# Mutating a nanobody against an LprI family protein

The target, a lysozyme inhibitor LprI family protein from Xanthomonas: MPALSVLLQGRFEGMPGEGAYNGDYVACQKQARGAIEHAACVSQEETVQDRRLNKAYKQLLTSLKADGRAKLVDAQRAWLLSRTKDGNLEAVIYGDSQPENIESAEAAMLRLSARADQLEKYLALIN

The starting nanobody and initial baseline, numbered sequentially along the chain: EVQLVESGGGVVQPGGSLRLSCAASGSSISGYTAAWYRQAPGKQRELVALISVGGRTFSADSVKGRFTISRVNAKDTVYLQMNSLRPEDTALYYCYMYRSTGGGPKEYWGQGTLVTVSS

Every structure and binding effect described here is computed rather than measured.

## Step 1: Thr57→Arg + Thr101→Asn + Gly102→Leu

The binder's Thr57, in CDR2, grazes target Glu100, while Thr101 and Gly102, in CDR3, brush target Arg51. How does this variant's predicted affinity compare with the baseline's?

Result: It is far lower, and the baseline stays. No reliable pose emerges, so even these peripheral positions may not accept every replacement.

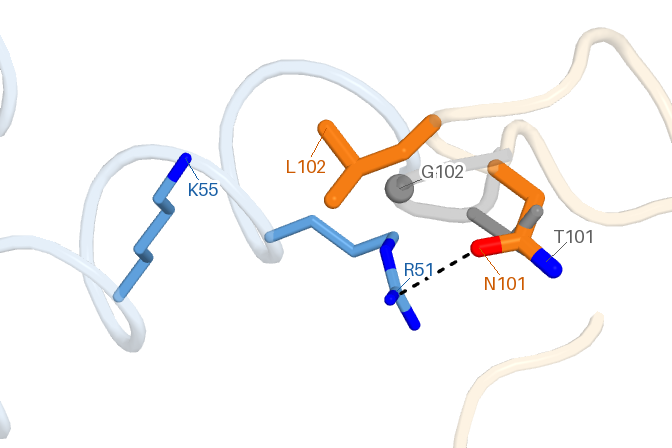
Gly102→Leu and Thr101→Asn near Arg51 and Lys55, with old side chains gray, new ones orange and target residues blue. These views use one predicted model apiece and draw its polar contacts as dashes; the text goes by what most predictions agree on, which may be fewer bonds.

## Step 2: Thr57→Lys + Phe58→Arg + Gly102→Gln

Between the lightly engaged Thr57 and Gly102, CDR2's Phe58 rests on target Ala39, Glu100 and Ile102. Does the modelled binder become less sticky?

Result: Yes, much less, and its placement is uncertain. Putting a charge against a largely nonpolar patch may be costly, though Arg58 is not tested alone.

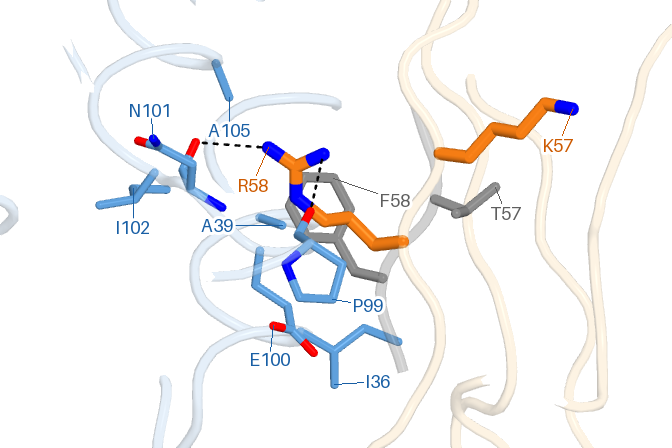
Phe58→Arg and Thr57→Lys near target Ala39, Glu100 and Ile102.

## Step 3: Thr33→Asp + Val53→Asn + Arg56→Thr

Thr33, in CDR1, hydrogen-bonds to target Ser43. In CDR2, Val53 skims target Ser43 and Thr47, and Arg56 hydrogen-bonds to Ser104 and leans on Ala105. Is this a better predicted binder?

Result: No, it is far poorer, with no dependable pose. Short Thr56 probably cannot match arginine's reach, but any of the mutations could be responsible.

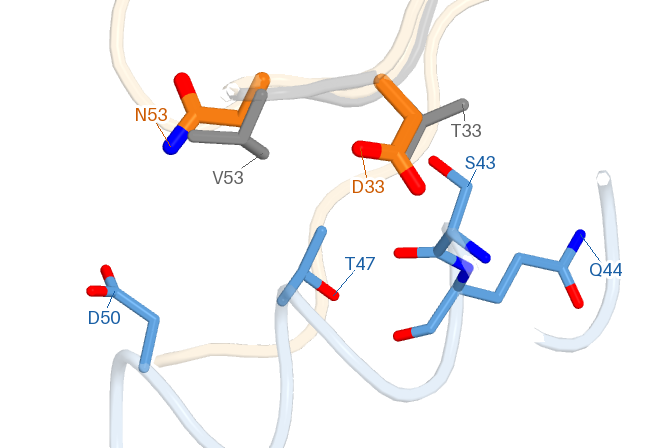
Thr33→Asp and Val53→Asn near target Ser43, Gln44 and Thr47.

## Step 4: Thr33→Leu + Arg56→Tyr + Phe58→Leu

All three binder residues have established partners: target Ser43 for Thr33, Ser104 and Ala105 for Arg56, and the patch around Ile102 for Phe58. Does predicted binding survive intact?

Result: No, it weakens sharply. The complex is too uncertain to show which replacement hurts.

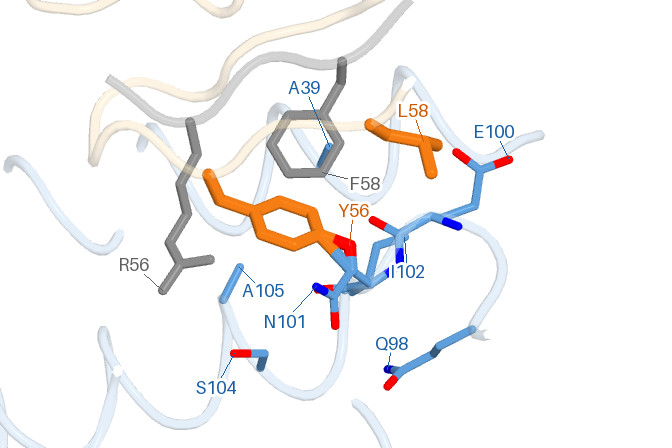
Arg56→Tyr and Phe58→Leu near target Ala39, Ile102 and Ser104.

## Step 5: Tyr98→Phe

The binder's Tyr98, in CDR3, lies against target Gln44. Imagine removing only its hydroxyl: what happens to the computed affinity?

Result: It falls steeply, and no convincing pose remains. The contacts do not explain this, since the hydroxyl has no evident hydrogen bond to the target.

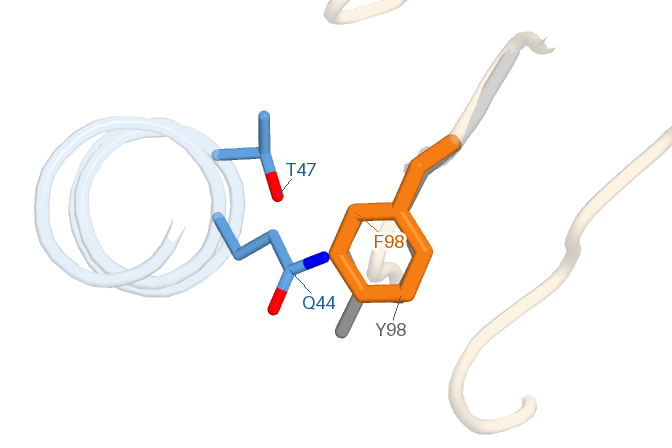
Tyr98→Phe beside target Gln44 and Thr47.

## Step 6: Phe58→Leu + Ser59→Asp + Ser100→Val

Next to Phe58 and its patch, Ser59 hydrogen-bonds to target Glu100. CDR3's Ser100 touches target Val48 and bonds through its backbone to Thr47. Is the variant predicted to be less sticky?

Result: Yes, far less, and it cannot be placed reliably. Asp59 might repel target Glu100, and Leu58 offers less surface than a ring. We still hold the starting design.

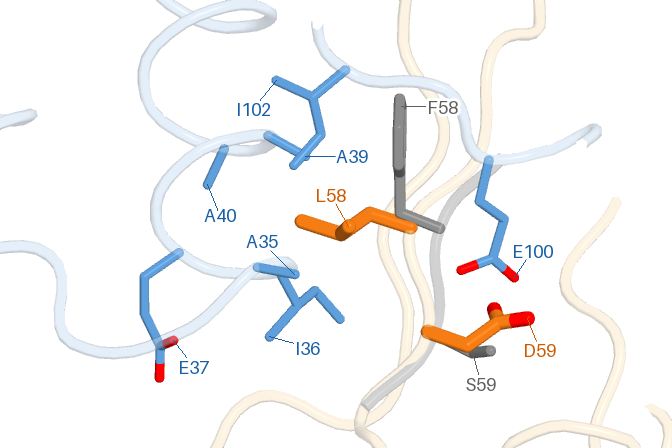
Phe58→Leu and Ser59→Asp near target Ile36, Ala39 and Glu100.

## Step 7: Thr33→Leu + Gly54→Ser + Lys106→Glu

Thr33 hydrogen-bonds to target Ser43, CDR2's Gly54 grazes target Glu46, and CDR3's Lys106 has no lasting partner. Do we expect a better binder?

Result: Yes, and it becomes the baseline. Leu33 lies across target Ser43, Gln44 and Thr47, Ser54 hydrogen-bonds to Glu46, and the binder's Leu50 picks up Ala39. Glu106 stays unengaged. Broader packing and the new hydroxyl plausibly help, though neither is isolated.

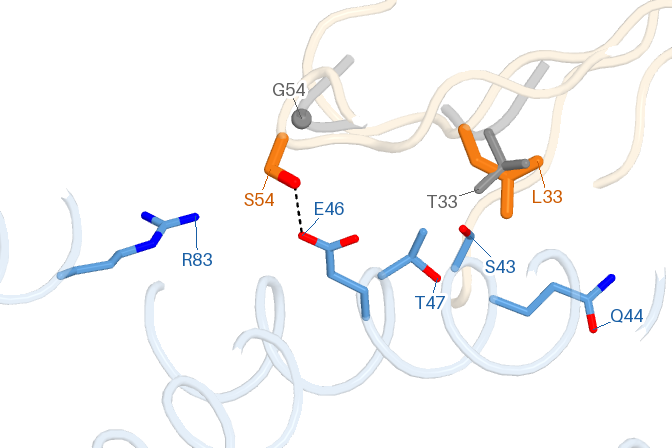
Thr33→Leu and Gly54→Ser beside target Ser43, Gln44, Glu46 and Thr47.

## Step 8: Leu33→Glu + Ser52→Phe + Tyr98→Phe

Leu33 covers target Ser43, Gln44 and Thr47, CDR2's Ser52 brushes Ser43 and Glu46, and Tyr98 meets Gln44. Does modelled binding hold up?

Result: Yes, roughly unchanged, so the baseline stays. The pose is different: Glu33 hydrogen-bonds to target Ser43, Phe52 reaches Ala39, Asn101, Ile102 and Ala105, and Phe98 moves onto Glu46 and Thr47. The new contacts seem only to replace the old.

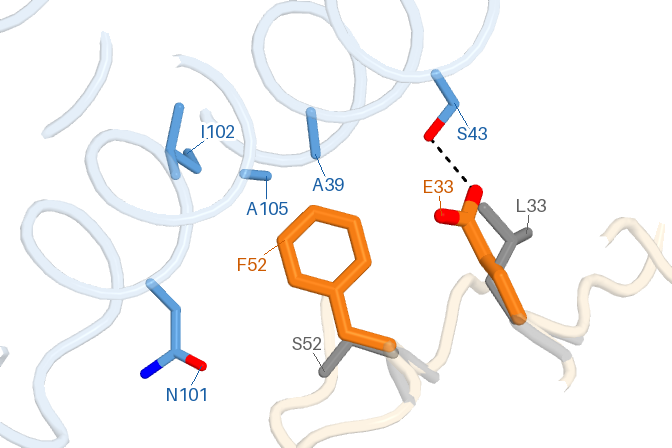
Ser52→Phe and Leu33→Glu near target Ala39, Ser43 and Ile102.

## Step 9: Ser52→Pro

The binder's Ser52 only skims target Ser43 and Glu46. How does predicted affinity compare with proline there?

Result: It is lower. Pro52 rests on target Ser43, but the pose shifts and the binder loses the Ser54 bond to Glu46, Leu33's contact with Thr47 and Arg56's with Ala105. New packing on target Ile36, Gln98 and Asn101 apparently does not compensate. Proline's rigid backbone may distort CDR2.

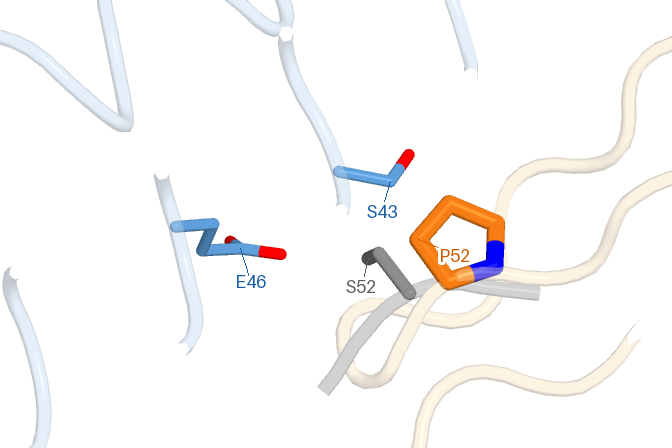
Ser52→Pro beside target Ser43 and Glu46.

## Step 10: Leu50→Tyr + Val53→Phe + Arg56→His

In CDR2, Leu50 sits on target Ala39, Ala40 and Ser43, Val53 brushes Glu46, Thr47 and Asp50, and Arg56 holds Ser104 and Ala105. Do three rings make the modelled binder less sticky?

Result: Yes, and they are dropped. In a different pose, Tyr50 meets target Ile36, Ala39 and Gln98, Phe53 covers Glu46, Thr47 and Asp50, and His56 hydrogen-bonds to Asn101. The rings find partners, but perhaps at the expense of the earlier fit.

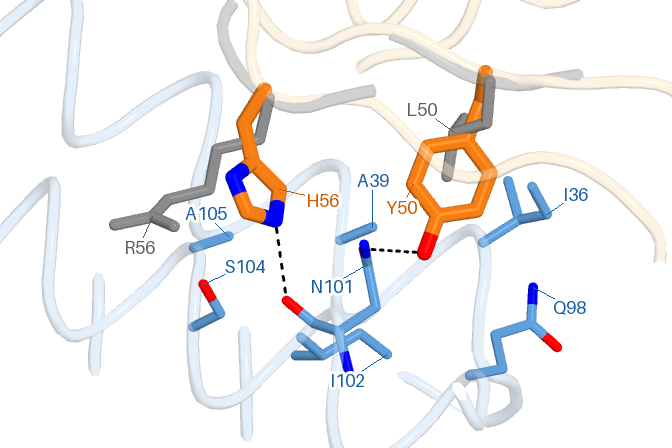
Leu50→Tyr and Arg56→His near target Ile36, Ala39 and Asn101.

## Step 11: Leu50→Asn + Ser54→Gly + Thr57→Met

Leu50 covers the target's Ala39 and Ala40, Ser54 bonds to Glu46, and Thr57 grazes Glu100. Is this version expected to bind better?

Result: No, far worse, with no trustworthy pose. Gly54 has no hydroxyl to offer, and polar Asn50 probably suits the alanines poorly.

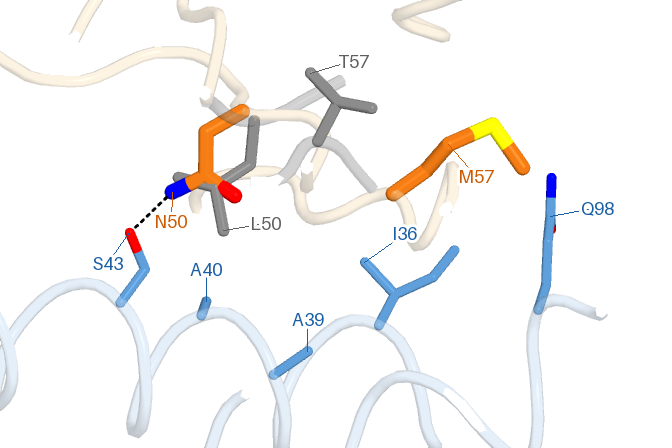
Leu50→Asn and Thr57→Met near target Ile36, Ala39 and Ala40.

## Step 12: Tyr98→Phe

In the current baseline, Tyr98 still lies against target Gln44. Does predicted binding survive this mutation here?

Result: Yes, about intact, and the baseline stays. Phe98 keeps target Gln44 and also touches Phe12. The contrast with step 5 suggests that this mutation's effect depends on the rest of the binder.

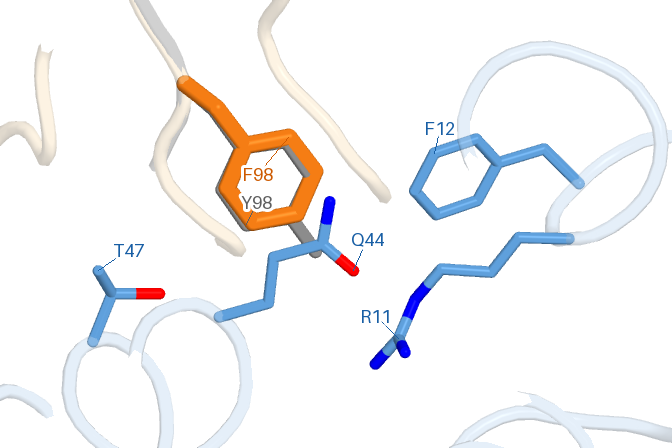
Tyr98→Phe near target Phe12 and Gln44.

## Step 13: Ser52→Ile + Arg99→Tyr + Gly102→Asn

These binder contacts are all light: Ser52 with target Ser43 and Glu46, CDR3's Arg99 with Thr47, and Gly102 with Arg51. Where does the computed affinity land?

Result: Far below the baseline's. The binder docks differently, with Ile52 on target Ser43 and neither Tyr99 nor Asn102 steadily engaged. The cause remains unresolved.

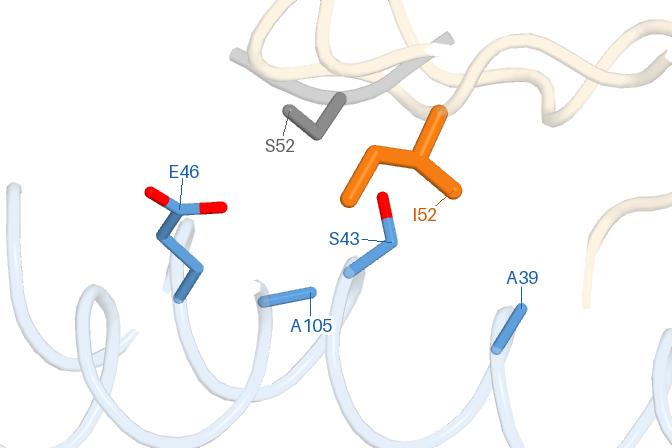
Ser52→Ile near target Ser43 and Glu46.

## Step 14: Gly102→Asp

The binder's Gly102 brushes target Arg51. With aspartate there, does predicted stickiness drop?

Result: No, it rises, and this is the new baseline. Asp102 forms salt bridges with target Arg51 and Lys55. As the pose shifts, binder Ser100 gains a hydrogen bond to Arg51, while both it and Leu33 release Thr47. Charge pairing is the likely benefit, something the earlier leucine, glutamine and asparagine could not supply.

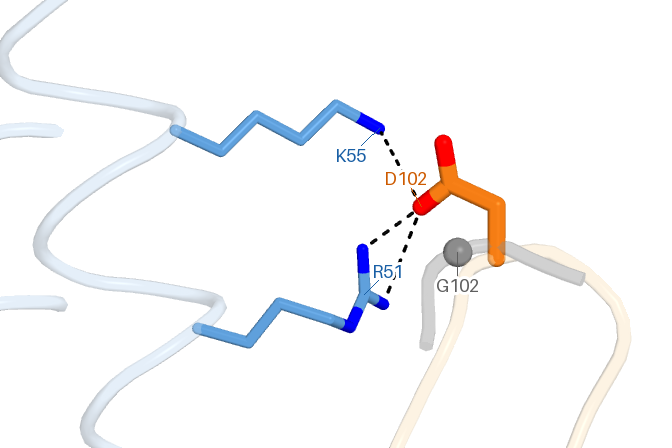
Gly102→Asp beside target Arg51 and Lys55.

## Step 15: Ser59→Leu

In this baseline, the binder's Ser59 hydrogen-bonds through its backbone to target Gln98. Does leucine make a better predicted binder?

Result: No, they are on par, and serine stays. Leu59 keeps the bond despite a shifted pose, presumably because a backbone bond needs no particular side chain.

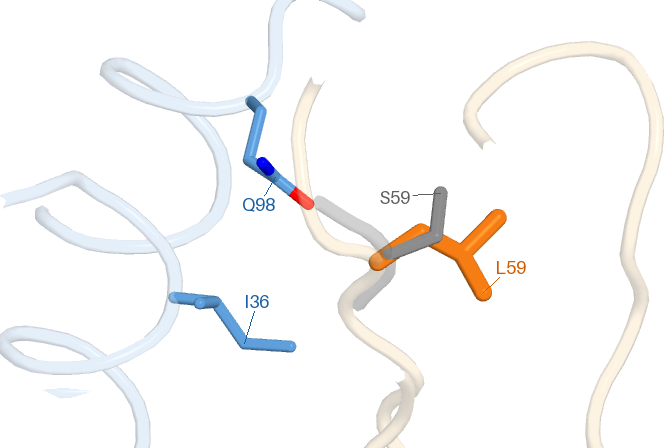
Ser59→Leu near target Ile36 and Gln98.

## Step 16: Ala34→Gly

Ala34, in CDR1, has no persistent contact with the target. Does modelled binding withstand losing its methyl group?

Result: Yes, essentially unchanged, and alanine stays. Gly34 is equally unengaged. The pose shifts and restores binder Ser100's backbone bond to target Thr47, without a clear net benefit.

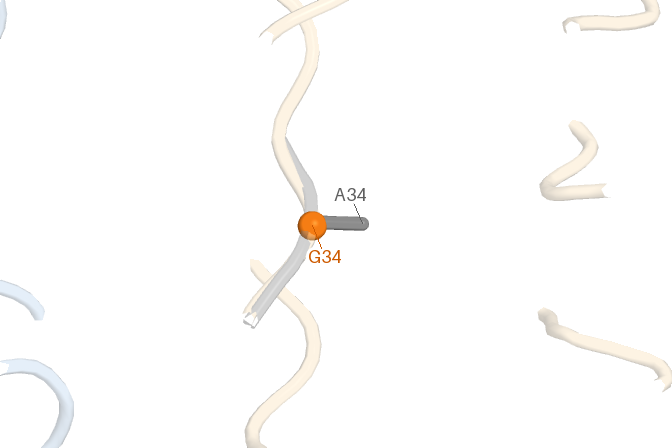
Ala34→Gly, with no target residue close enough to draw.

## Step 17: Tyr98→Phe + Arg99→Glu + Pro105→Thr

In CDR3, Tyr98 now rests on target Gln44 and Thr47, Arg99 grazes Thr47, and Pro105 has no steady partner. How does this variant's predicted affinity compare?

Result: It is higher, and all three mutations join the baseline. Phe98 extends to target Val48, which Thr105 also brushes, while Glu99 only grazes Thr47. With the pose shifted, binder Ser52 hydrogen-bonds to target Glu46, Val53 meets Asp50, and Ser100 bonds to Arg51 through its backbone instead. CDR3 may seat better, but no single mutation can take the credit.

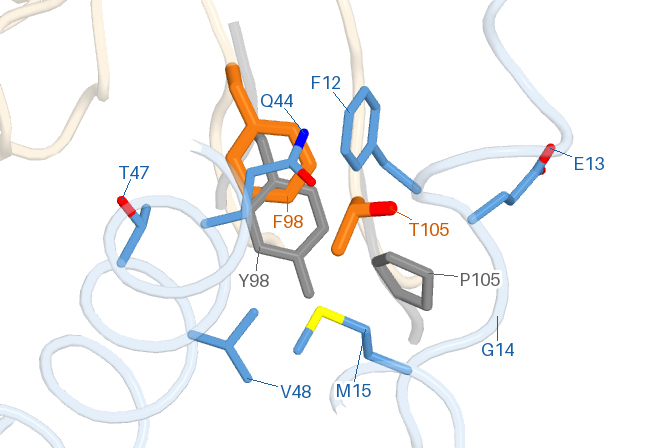
Tyr98→Phe and Pro105→Thr near target Gln44, Thr47 and Val48.

## Step 18: Phe98→Tyr + Glu99→Arg + Thr105→Ser

Phe98 spans target Gln44, Thr47 and Val48, while Glu99 skims Thr47 and Thr105 skims Val48. Is this variant less sticky in the prediction?

Result: Yes, so the baseline stays. Tyr98 keeps only target Gln44, Arg99 still grazes Thr47, and Ser105 loses touch. The pose shifts, adding contacts with target Ser43 and Thr47 but costing binder Tyr96 its bond to Gln44, Val53 its packing on Asp50, and Ser100 its packing on Arg51. This suggests that the step 17 residues help as a group.

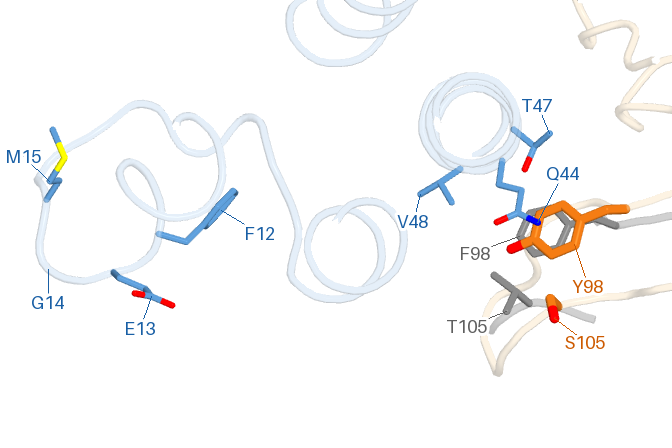
Phe98→Tyr and Thr105→Ser near target Gln44, Thr47 and Val48.

## The final design and what the target favors

The best design comes from step 17 and carries Thr33→Leu + Gly54→Ser + Tyr98→Phe + Arg99→Glu + Gly102→Asp + Pro105→Thr + Lys106→Glu. It is predicted to bind far better than the start, with a confidently modelled interface.

Final sequence: EVQLVESGGGVVQPGGSLRLSCAASGSSISGYLAAWYRQAPGKQRELVALISVSGRTFSADSVKGRFTISRVNAKDTVYLQMNSLRPEDTALYYCYMFESTDGGTEEYWGQGTLVTVSS

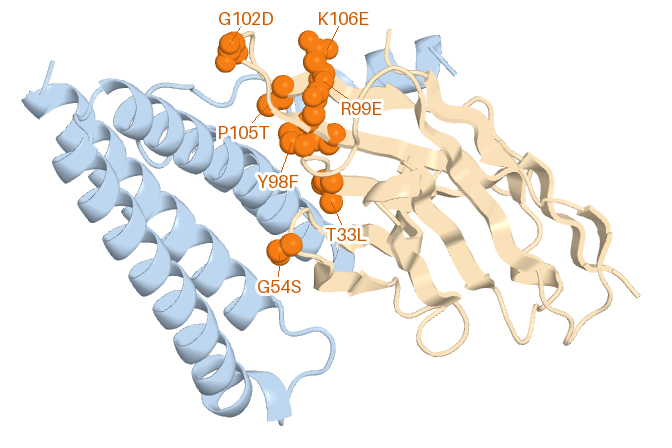
The final complex, with the target pale blue, the binder pale orange and side chains that differ from the start as orange spheres.

The predictions favor nonpolar side chains along the target's helical face: Leu47 on target Ile36, Leu50 on Ala39 and Ala40, Leu33 on Ser43 and Gln44, and Phe98 on Gln44, Thr47 and Val48. The binder's Phe58 covers the patch around target Ile102, Arg56 reaches Ala105, and framework Trp109 covers Leu4 and Leu8.

Around this packing, they favor matched polar partners. The best-isolated gain is an acid at binder position 102, facing target Arg51 and Lys55. Small hydroxyl side chains at binder positions 52 and 54 serve target Glu46, Ser59 and Lys64 engage Glu100, Tyr96 bonds to Gln44, and Ser100 meets Arg51. The binder's Arg45 remains near target Arg11, a like-charge pairing no step addresses.

The predictions disfavor proline at binder position 52 and, less certainly because those mutations come in groups, replacing Leu50, Arg56 or Phe58. Added bulk is no guarantee of a better fit, and Tyr98→Phe shows that a mutation has to be judged in the binder that carries it.